The target was the HTH marR-type domain-containing protein from an unclassified Novosphingobium.

Target sequence: MLEYAPYLFRSIANRLGQADSSYLAQNFGVGLNEWSCIALLALEPNIPATRICDVSGFDKGVISRSINSLETKGLVRGALAPNRSRLRLINLTPDGWRLYHETRAYAREREERLLAGLSKAERVNLTRMLNVVHANMRKSEGS

Starting minibinder sequence: SEEEEERKRLEEYLESLRMEKIHLLKKMVEVKKSKGDDYKLMQNFLDMTPEEAFNKLQEKLNYNERMIKIVKKKLS

Computed backbone of the complex, before any changes:
Amino acid sequence: MLEYAPYLFRSIANRLGQADSSYLAQNFGVGLNEWSCIALLALEPNIPATRICDVSGFDKGVISRSINSLETKGLVRGALAPNRSRLRLINLTPDGWRLYHETRAYAREREERLLAGLSKAERVNLTRMLNVVHANMRKSEGS
Amino acid sequence: SEEEEERKRLEEYLESLRMEKIHLLKKMVEVKKSKGDDYKLMQNFLDMTPEEAFNKLQEKLNYNERMIKIVKKKLS
Repeated sequence: MLEYAPYLFRSIANRLGQADSSYLAQNFGVGLNEWSCIALLALEPNIPATRICDVSGFDKGVISRSINSLETKGLVRGALAPNRSRLRLINLTPDGWRLYHETRAYAREREERLLAGLSKAERVNLTRMLNVVHANMRKSEGS
Repeated sequence: SEEEEERKRLEEYLESLRMEKIHLLKKMVEVKKSKGDDYKLMQNFLDMTPEEAFNKLQEKLNYNERMIKIVKKKLS
């Protein structure tokens, strides 16, 4: 069980999701999927919804509902790309940026507690290895 | 009016672009100050040299500044 990486991934993700969902709902009135979109848009602004799906791993329906909800809340906006009349790019509003920054302290604290006991070098290697595993999963989903 | 609402949307977008600019500039400073692998803990830089990470941020900043000019012209 402890030597089976997919089980560990599921267990860790479920526990993080429960804690994060409670905090976000209580303090900011957003769900975990909505916050994930906000965090991604802070990392990579000016992207279409399809890019959000590709990076997040969530299906199109989940992303569409999350973006619509965030727009209703005034946290994101779509705009047409310059010289691309049909491509809609999604960005954080000023309120979306403020929410992102307010949640960063929480996210940083969560990461530090999660990774306690790992050296800086070990944390870099862990993130690198997780990105390899993440890329392998995208290949499997593409078939 | 529709014109007043469009102006408000453009002003909101301009404010958002300025917040994005500050975010990008801050990340560029952090990459320059990083020693060894410190910058790799910043998202999206794990497989990049410090120079490559800085150049990628510069590309994003160039696009951001172009958008600011476009929106400012529409508001003028």

Every structure and every judgment of binding here was computed rather than measured.

The first design made the binder changes S16D+N44D. In helix 1, S16 had hydrogen-bonded to the backbone of target L92 and rested against T93 and P94, while N44 in helix 2 grazed target L43. By the model, the design was far less likely to bind, so the starting sequence remained the parent. No reliable complex emerged, perhaps because aspartate cannot donate a hydrogen bond as serine does.

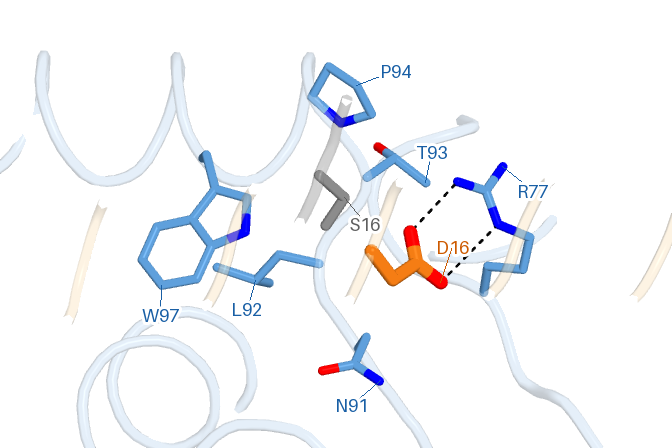
S16D near target L92, T93 and P94, with the old side chain gray, the new one orange and target residues blue. These views use one predicted model apiece and draw its polar contacts as dashes; the text follows the consensus of the predictions, so the two can differ.

M19E+E20N altered helix 1, where M19 had touched target P94 and W97, and binder E20 had touched target P45 and W97 and hydrogen-bonded to N46. Predicted binding was about the same, and the parent stayed. In a shifted pose, the asparagine bonded to target N91, while the new glutamate kept only target W97 and the bond to target L92 disappeared. Gains and losses may have cancelled.

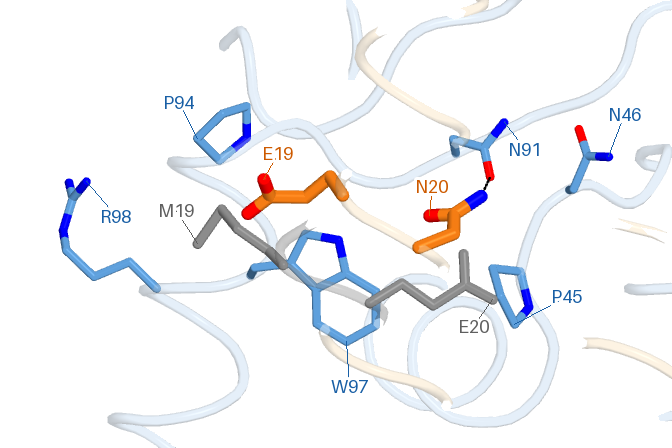
M19E+E20N beside target P45, N46, N91, P94 and W97.

E15R+E20F replaced binder E20 again, along with E15, which had lain against target P94 and formed a salt bridge with R98. The result was a much poorer predicted binder, with no dependable placement. Arginine may have been repelled by target R98, and phenylalanine could supply no side-chain hydrogen bond.

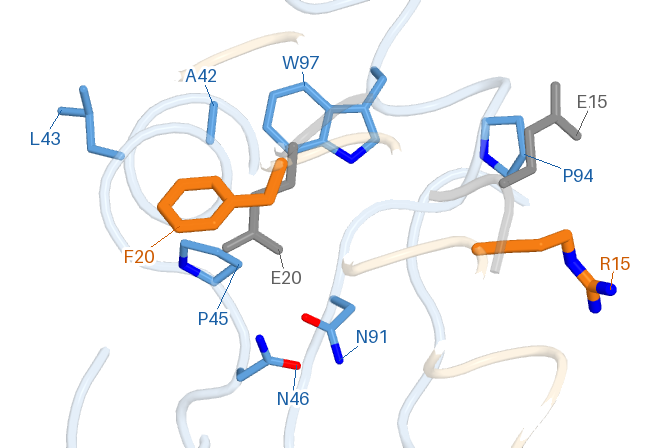
E15R+E20F with target P45, N46, P94 and W97.

E12D shortened a helix 1 glutamate that had formed a salt bridge with target R77 and touched T93 and P94. The modelled interface deteriorated sharply, leaving no credible pose. Since the charge was conserved, glutamate's extra reach probably mattered.

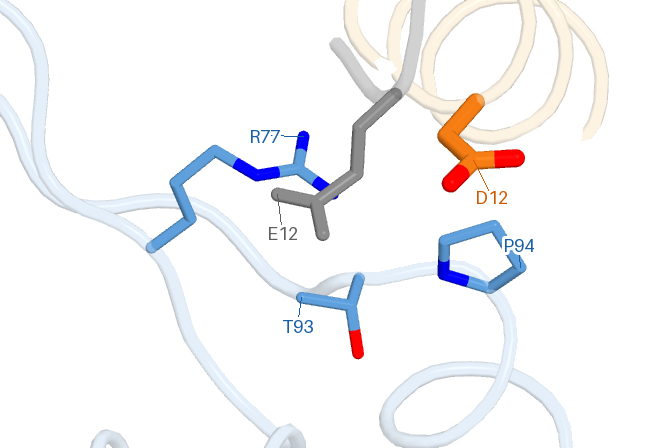
E12D near target R77, T93 and P94.

D37E+L41W changed helix 2, where D37 had only brushed target V124 and binder L41 had no consistent partner. The model rated it about level with the parent, and neither change was kept. The glutamate reached target R108 and the tryptophan met target A39 and L43; why these added contacts brought no gain was unclear.

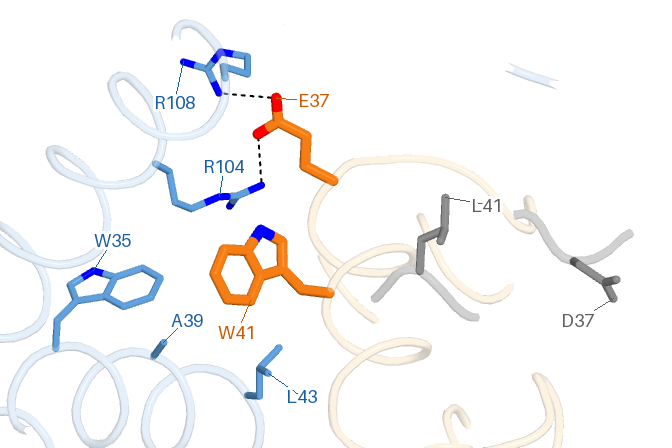
D37E+L41W near target A39, L43 and R108, with the old binder overlaid on the new pose.

S16A+L46M removed the hydroxyl that had bonded to target L92 and replaced a binder loop leucine that skimmed target N131. The design was much less likely to bind, by the model, and found no settled position. Both designs lacking binder S16 fared badly, suggesting that its hydrogen bond mattered, although each carried a second change.

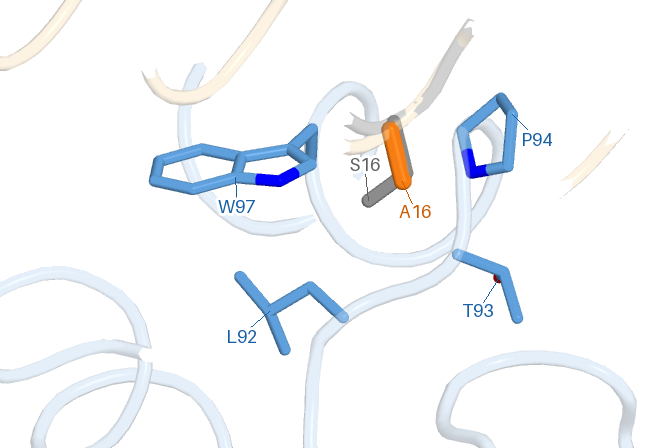
S16A beside target L92, T93 and P94.

H23M+D37W replaced the binder's lightly engaged D37 and its H23, a helix 1 residue that had bonded to the backbone of target A42 and touched W97 and Y100. This was a poorer predicted binder, with an uncertain pose. Methionine's inability to reproduce the histidine bond was one possible cause, and tryptophan's bulk another.

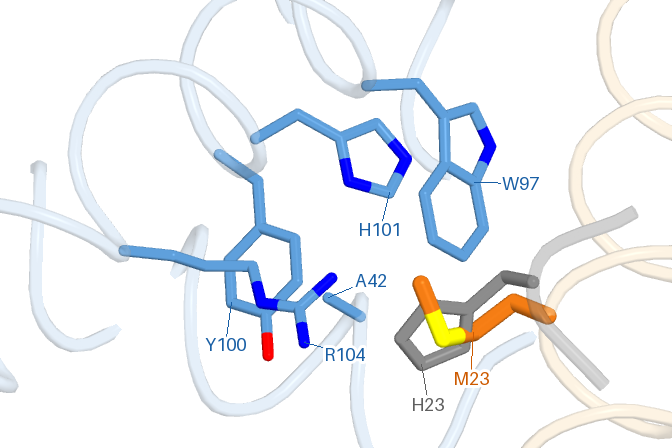
H23M among target A42, W97 and Y100.

L46F+K56R changed the loop leucine near target N131 and a helix 3 lysine with no regular target contact. The modelled interface improved, and this design became the parent. The phenylalanine settled against target L43, E44 and V55, and the arginine formed a salt bridge with target E44 despite the like charge of target R51 nearby. Binder K27 also gained bonds to the backbones of target A42 and L43. Hydrophobic burial, the charge pair or both could have helped.

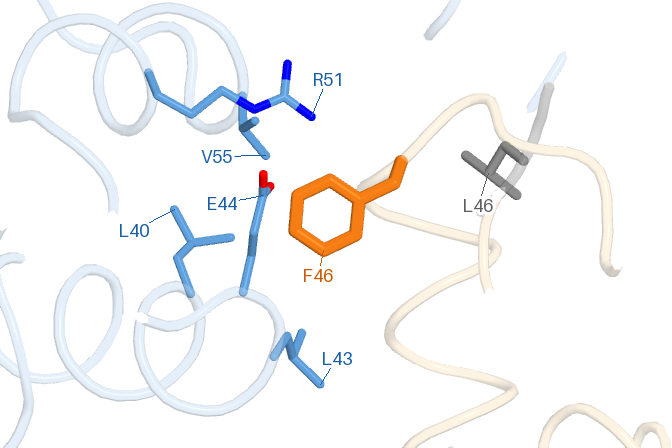
L46F near target L43, E44 and V55, with the old binder overlaid on the new pose.

Y13W+Y63L exchanged two tyrosines: Y13 in helix 1 had grazed target N91, and Y63 in helix 3 had leaned on target N46 and P82. By the model, binding became less likely. The tryptophan touched target A79, but the leucine kept only target N46, so reduced coverage of the target's loops may have been the cost.

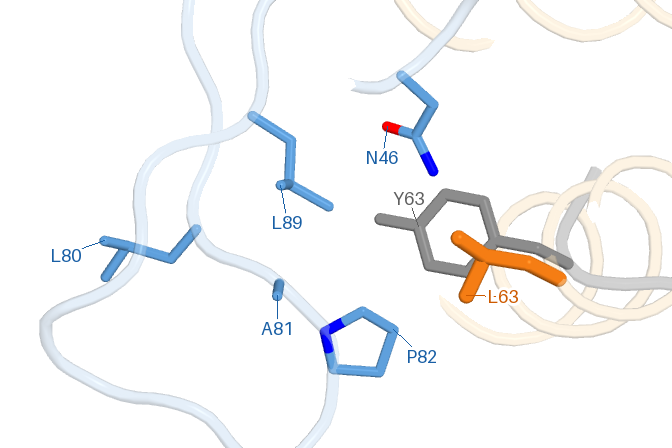
Y63L with target N46, P82 and L89.

E20N was then made alone, replacing the glutamate that had touched target P45 and W97 and bonded to N46. It gave a better predicted binder and was carried forward. The asparagine stayed against target P45 and hydrogen-bonded to N91 and W97, suggesting that a short, neutral amide suited this site. Its earlier pairing with M19E may have masked the benefit, though that parent differed.

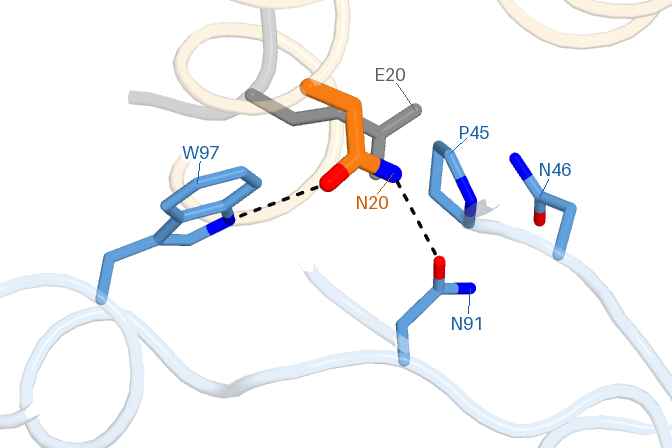
E20N among target P45, N46, N91 and W97.

Q43E+I70V changed a helix 2 glutamine with no lasting target contact and a helix 3 isoleucine that had touched target P82. The modelled interface deteriorated greatly. The binder adopted a different pose in which neither new residue engaged the target consistently. The smaller side chain or added charge could have contributed, but the contacts did not explain so large a loss.

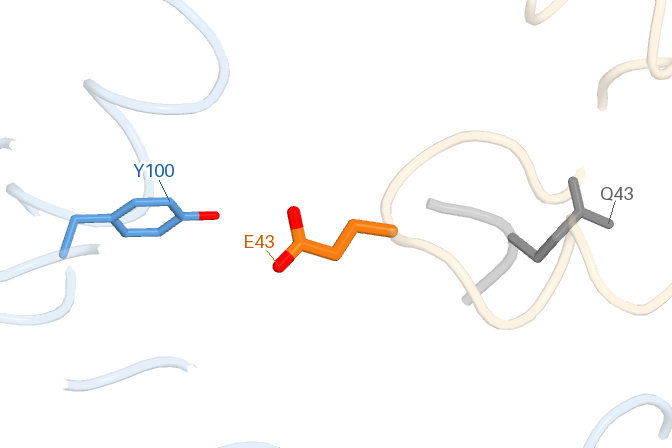
Q43E and target Y100, with the old binder overlaid on the new pose.

F46N replaced the binder's loop phenylalanine, which had covered target L43 and V55. The design was far less likely to bind, by the model, and could not be placed reliably. A small polar amide was presumably a poor match for that hydrophobic patch.

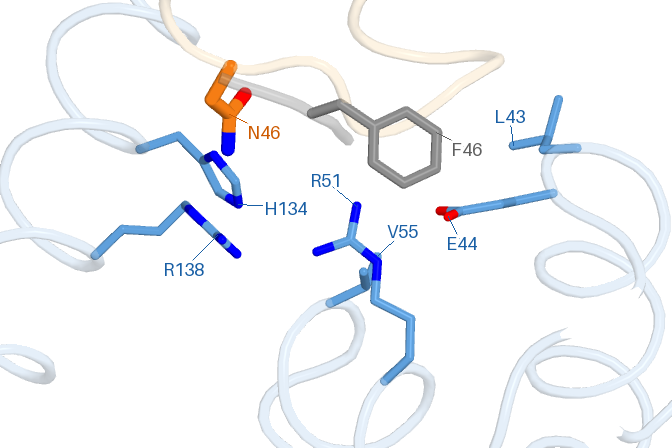
F46N near target L43 and V55, with the variant overlaid on the parent's pose.

N20V+R56K removed the asparagine bonded to target N91 and W97 and the arginine paired with target E44. A much poorer predicted binder resulted, lacking a convincing pose. Lysine retained the charge whereas valine lost the side-chain hydrogen bonds, making N20V the likelier cause, though it was not isolated.

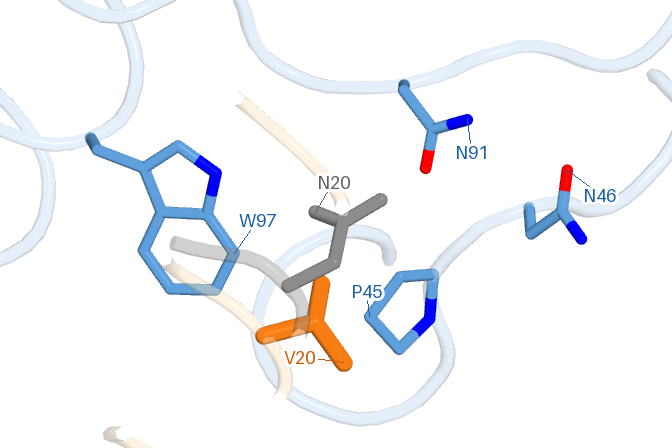
N20V beside target P45, N91 and W97.

F45V+I70L changed a helix 2 phenylalanine lying against target L40 and L43, and the isoleucine next to target P82. The modelled interface deteriorated. The valine reached only target L43, while the leucine touched target P82 and N83. Losing the ring's coverage may have outweighed the added loop contact.

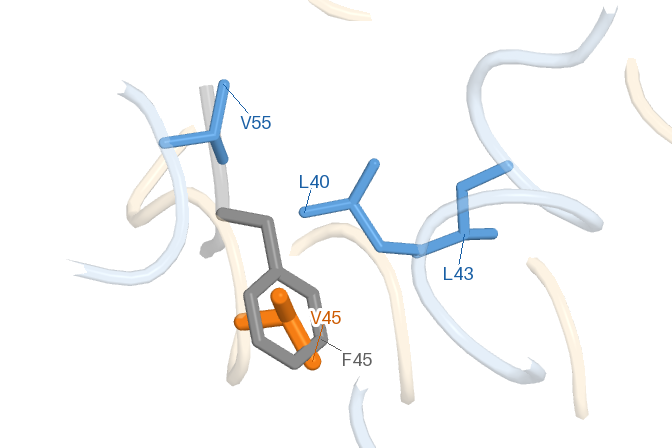
F45V with target L40, L43 and V55.

L41F+F46Y enlarged two binder residues that had touched target L43, the second also touching V55. The model judged this design less likely to bind. Yet the phenylalanine added target A39, and the tyrosine kept both partners and bonded to target E44. The contacts did not explain the decline, though partly burying a hydroxyl can be costly.

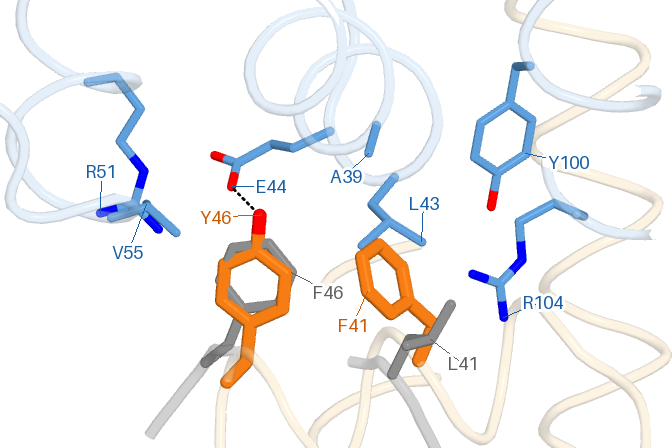
L41F+F46Y near target A39, L43, E44 and V55.

Y13P+E15H altered helix 1 residues that had touched target A79 and P94, respectively. It was a far poorer predicted binder, with no trustworthy arrangement on the target. Proline probably disturbed the helix carrying binder E12, S16 and N20, although the histidine's effect could not be separated.

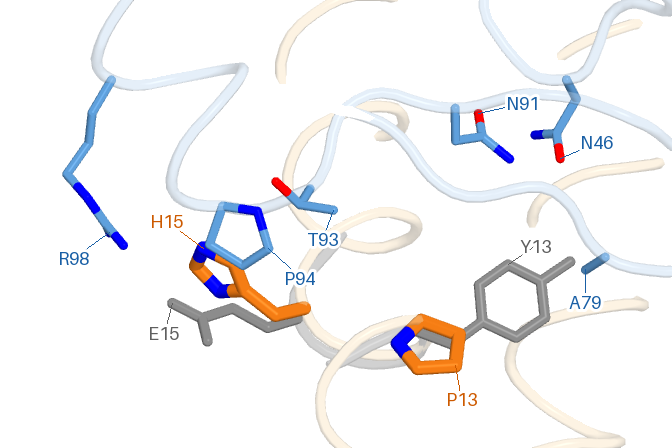
Y13P+E15H near target A79, P94 and R98, with the variant overlaid on the parent's pose.

K27L+K60Y replaced two lysines. K27 in helix 1 had bonded to the backbones of target A42 and L43, and K60 in helix 3 had paired with target E44 and bonded to the backbone of N46. The modelled interface improved, making this the parent. The leucine lay against target L43, the tyrosine touched and hydrogen-bonded to target E44, and binder H23, M42 and F45 gained contacts. Closer packing apparently compensated for the lost polar bonds.

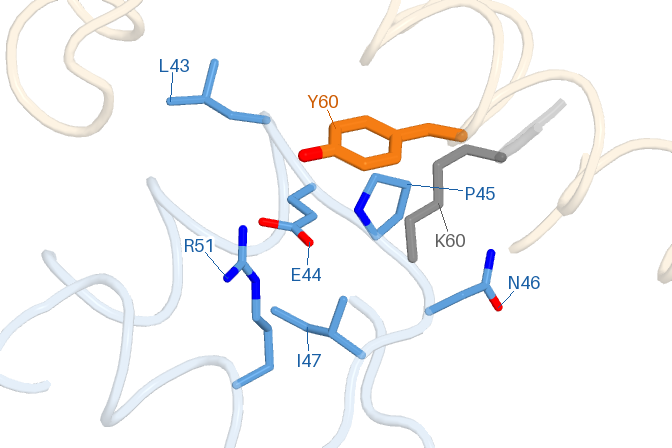
K60Y beside target L43, E44 and N46.

L27K+L41K changed two binder leucines that had both touched target L43, the second now also meeting target W35 and Y100. By the model, binding became far less likely, and no firm pose remained. Lysine had been tolerated at binder position 27 before, so a charge in the hydrophobic surroundings of position 41 was probably the larger problem.

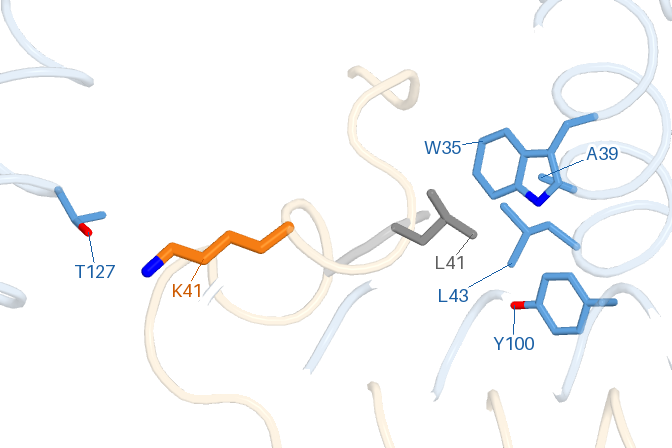
L41K near target W35, L43 and Y100, with the variant overlaid on the parent's pose.

N20D+R56M replaced the asparagine that had touched target P45 and bonded to N91, and the arginine close to target R51. The modelled interface deteriorated severely. The aspartate bonded to target W97 and the methionine touched target E44, but the pose shifted and binder H23 lost its hold on target A42. Losing the amide donor, or the positive charge near target E44, may have been responsible.

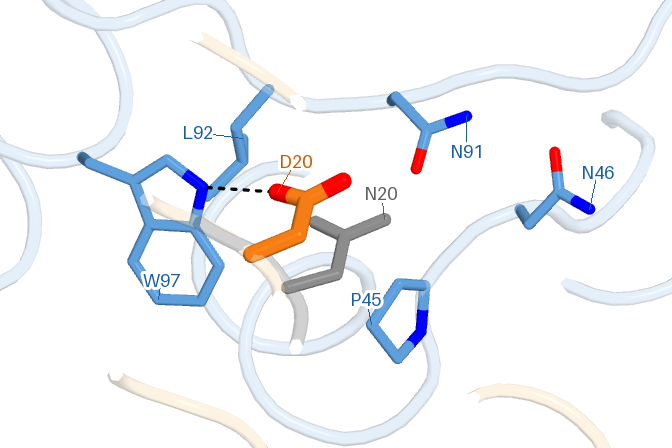
N20D among target P45, N91 and W97.

The best design combined E20N+K27L+L46F+K56R+K60Y. It was a far better predicted binder than the start, with a confidently modelled interface.

Final sequence: SEEEEERKRLEEYLESLRMNKIHLLKLMVEVKKSKGDDYKLMQNFFDMTPEEAFNRLQEYLNYNERMIKIVKKKLS

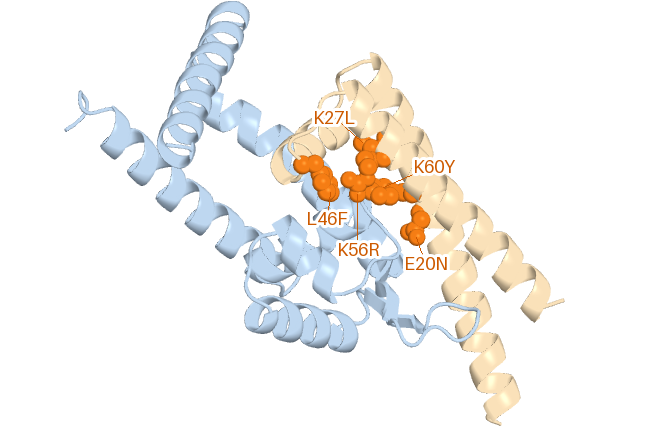
The final complex, with the target pale blue, the binder pale orange and side chains that differ from the start as orange spheres.

The predictions favored closely fitted polar groups along binder helix 1: a full-length glutamate at 12 for target R77, serine at 16 for the backbone of target L92, asparagine at 20 for target N91, and histidine at 23 for the backbone of target A42. They also favored hydrophobic cover around target L43 and V55, from binder leucines at 27 and 41 and phenylalanines at 45 and 46. In helix 3, they preferred R56 and Y60 near target E44, Y63 against target N46, and I70 against target P82. The evidence was clearest at binder positions 12, 20 and 46, which were changed alone; the rest came from paired changes.

The predictions argued against shortening binder E12, removing the hydrogen-bonding groups at 16, 20 or 23, putting proline in helix 1, shrinking the rings at 45 or 63, and placing charged or polar groups at 41 or 46. Extra contacts alone did not reliably make a better predicted binder.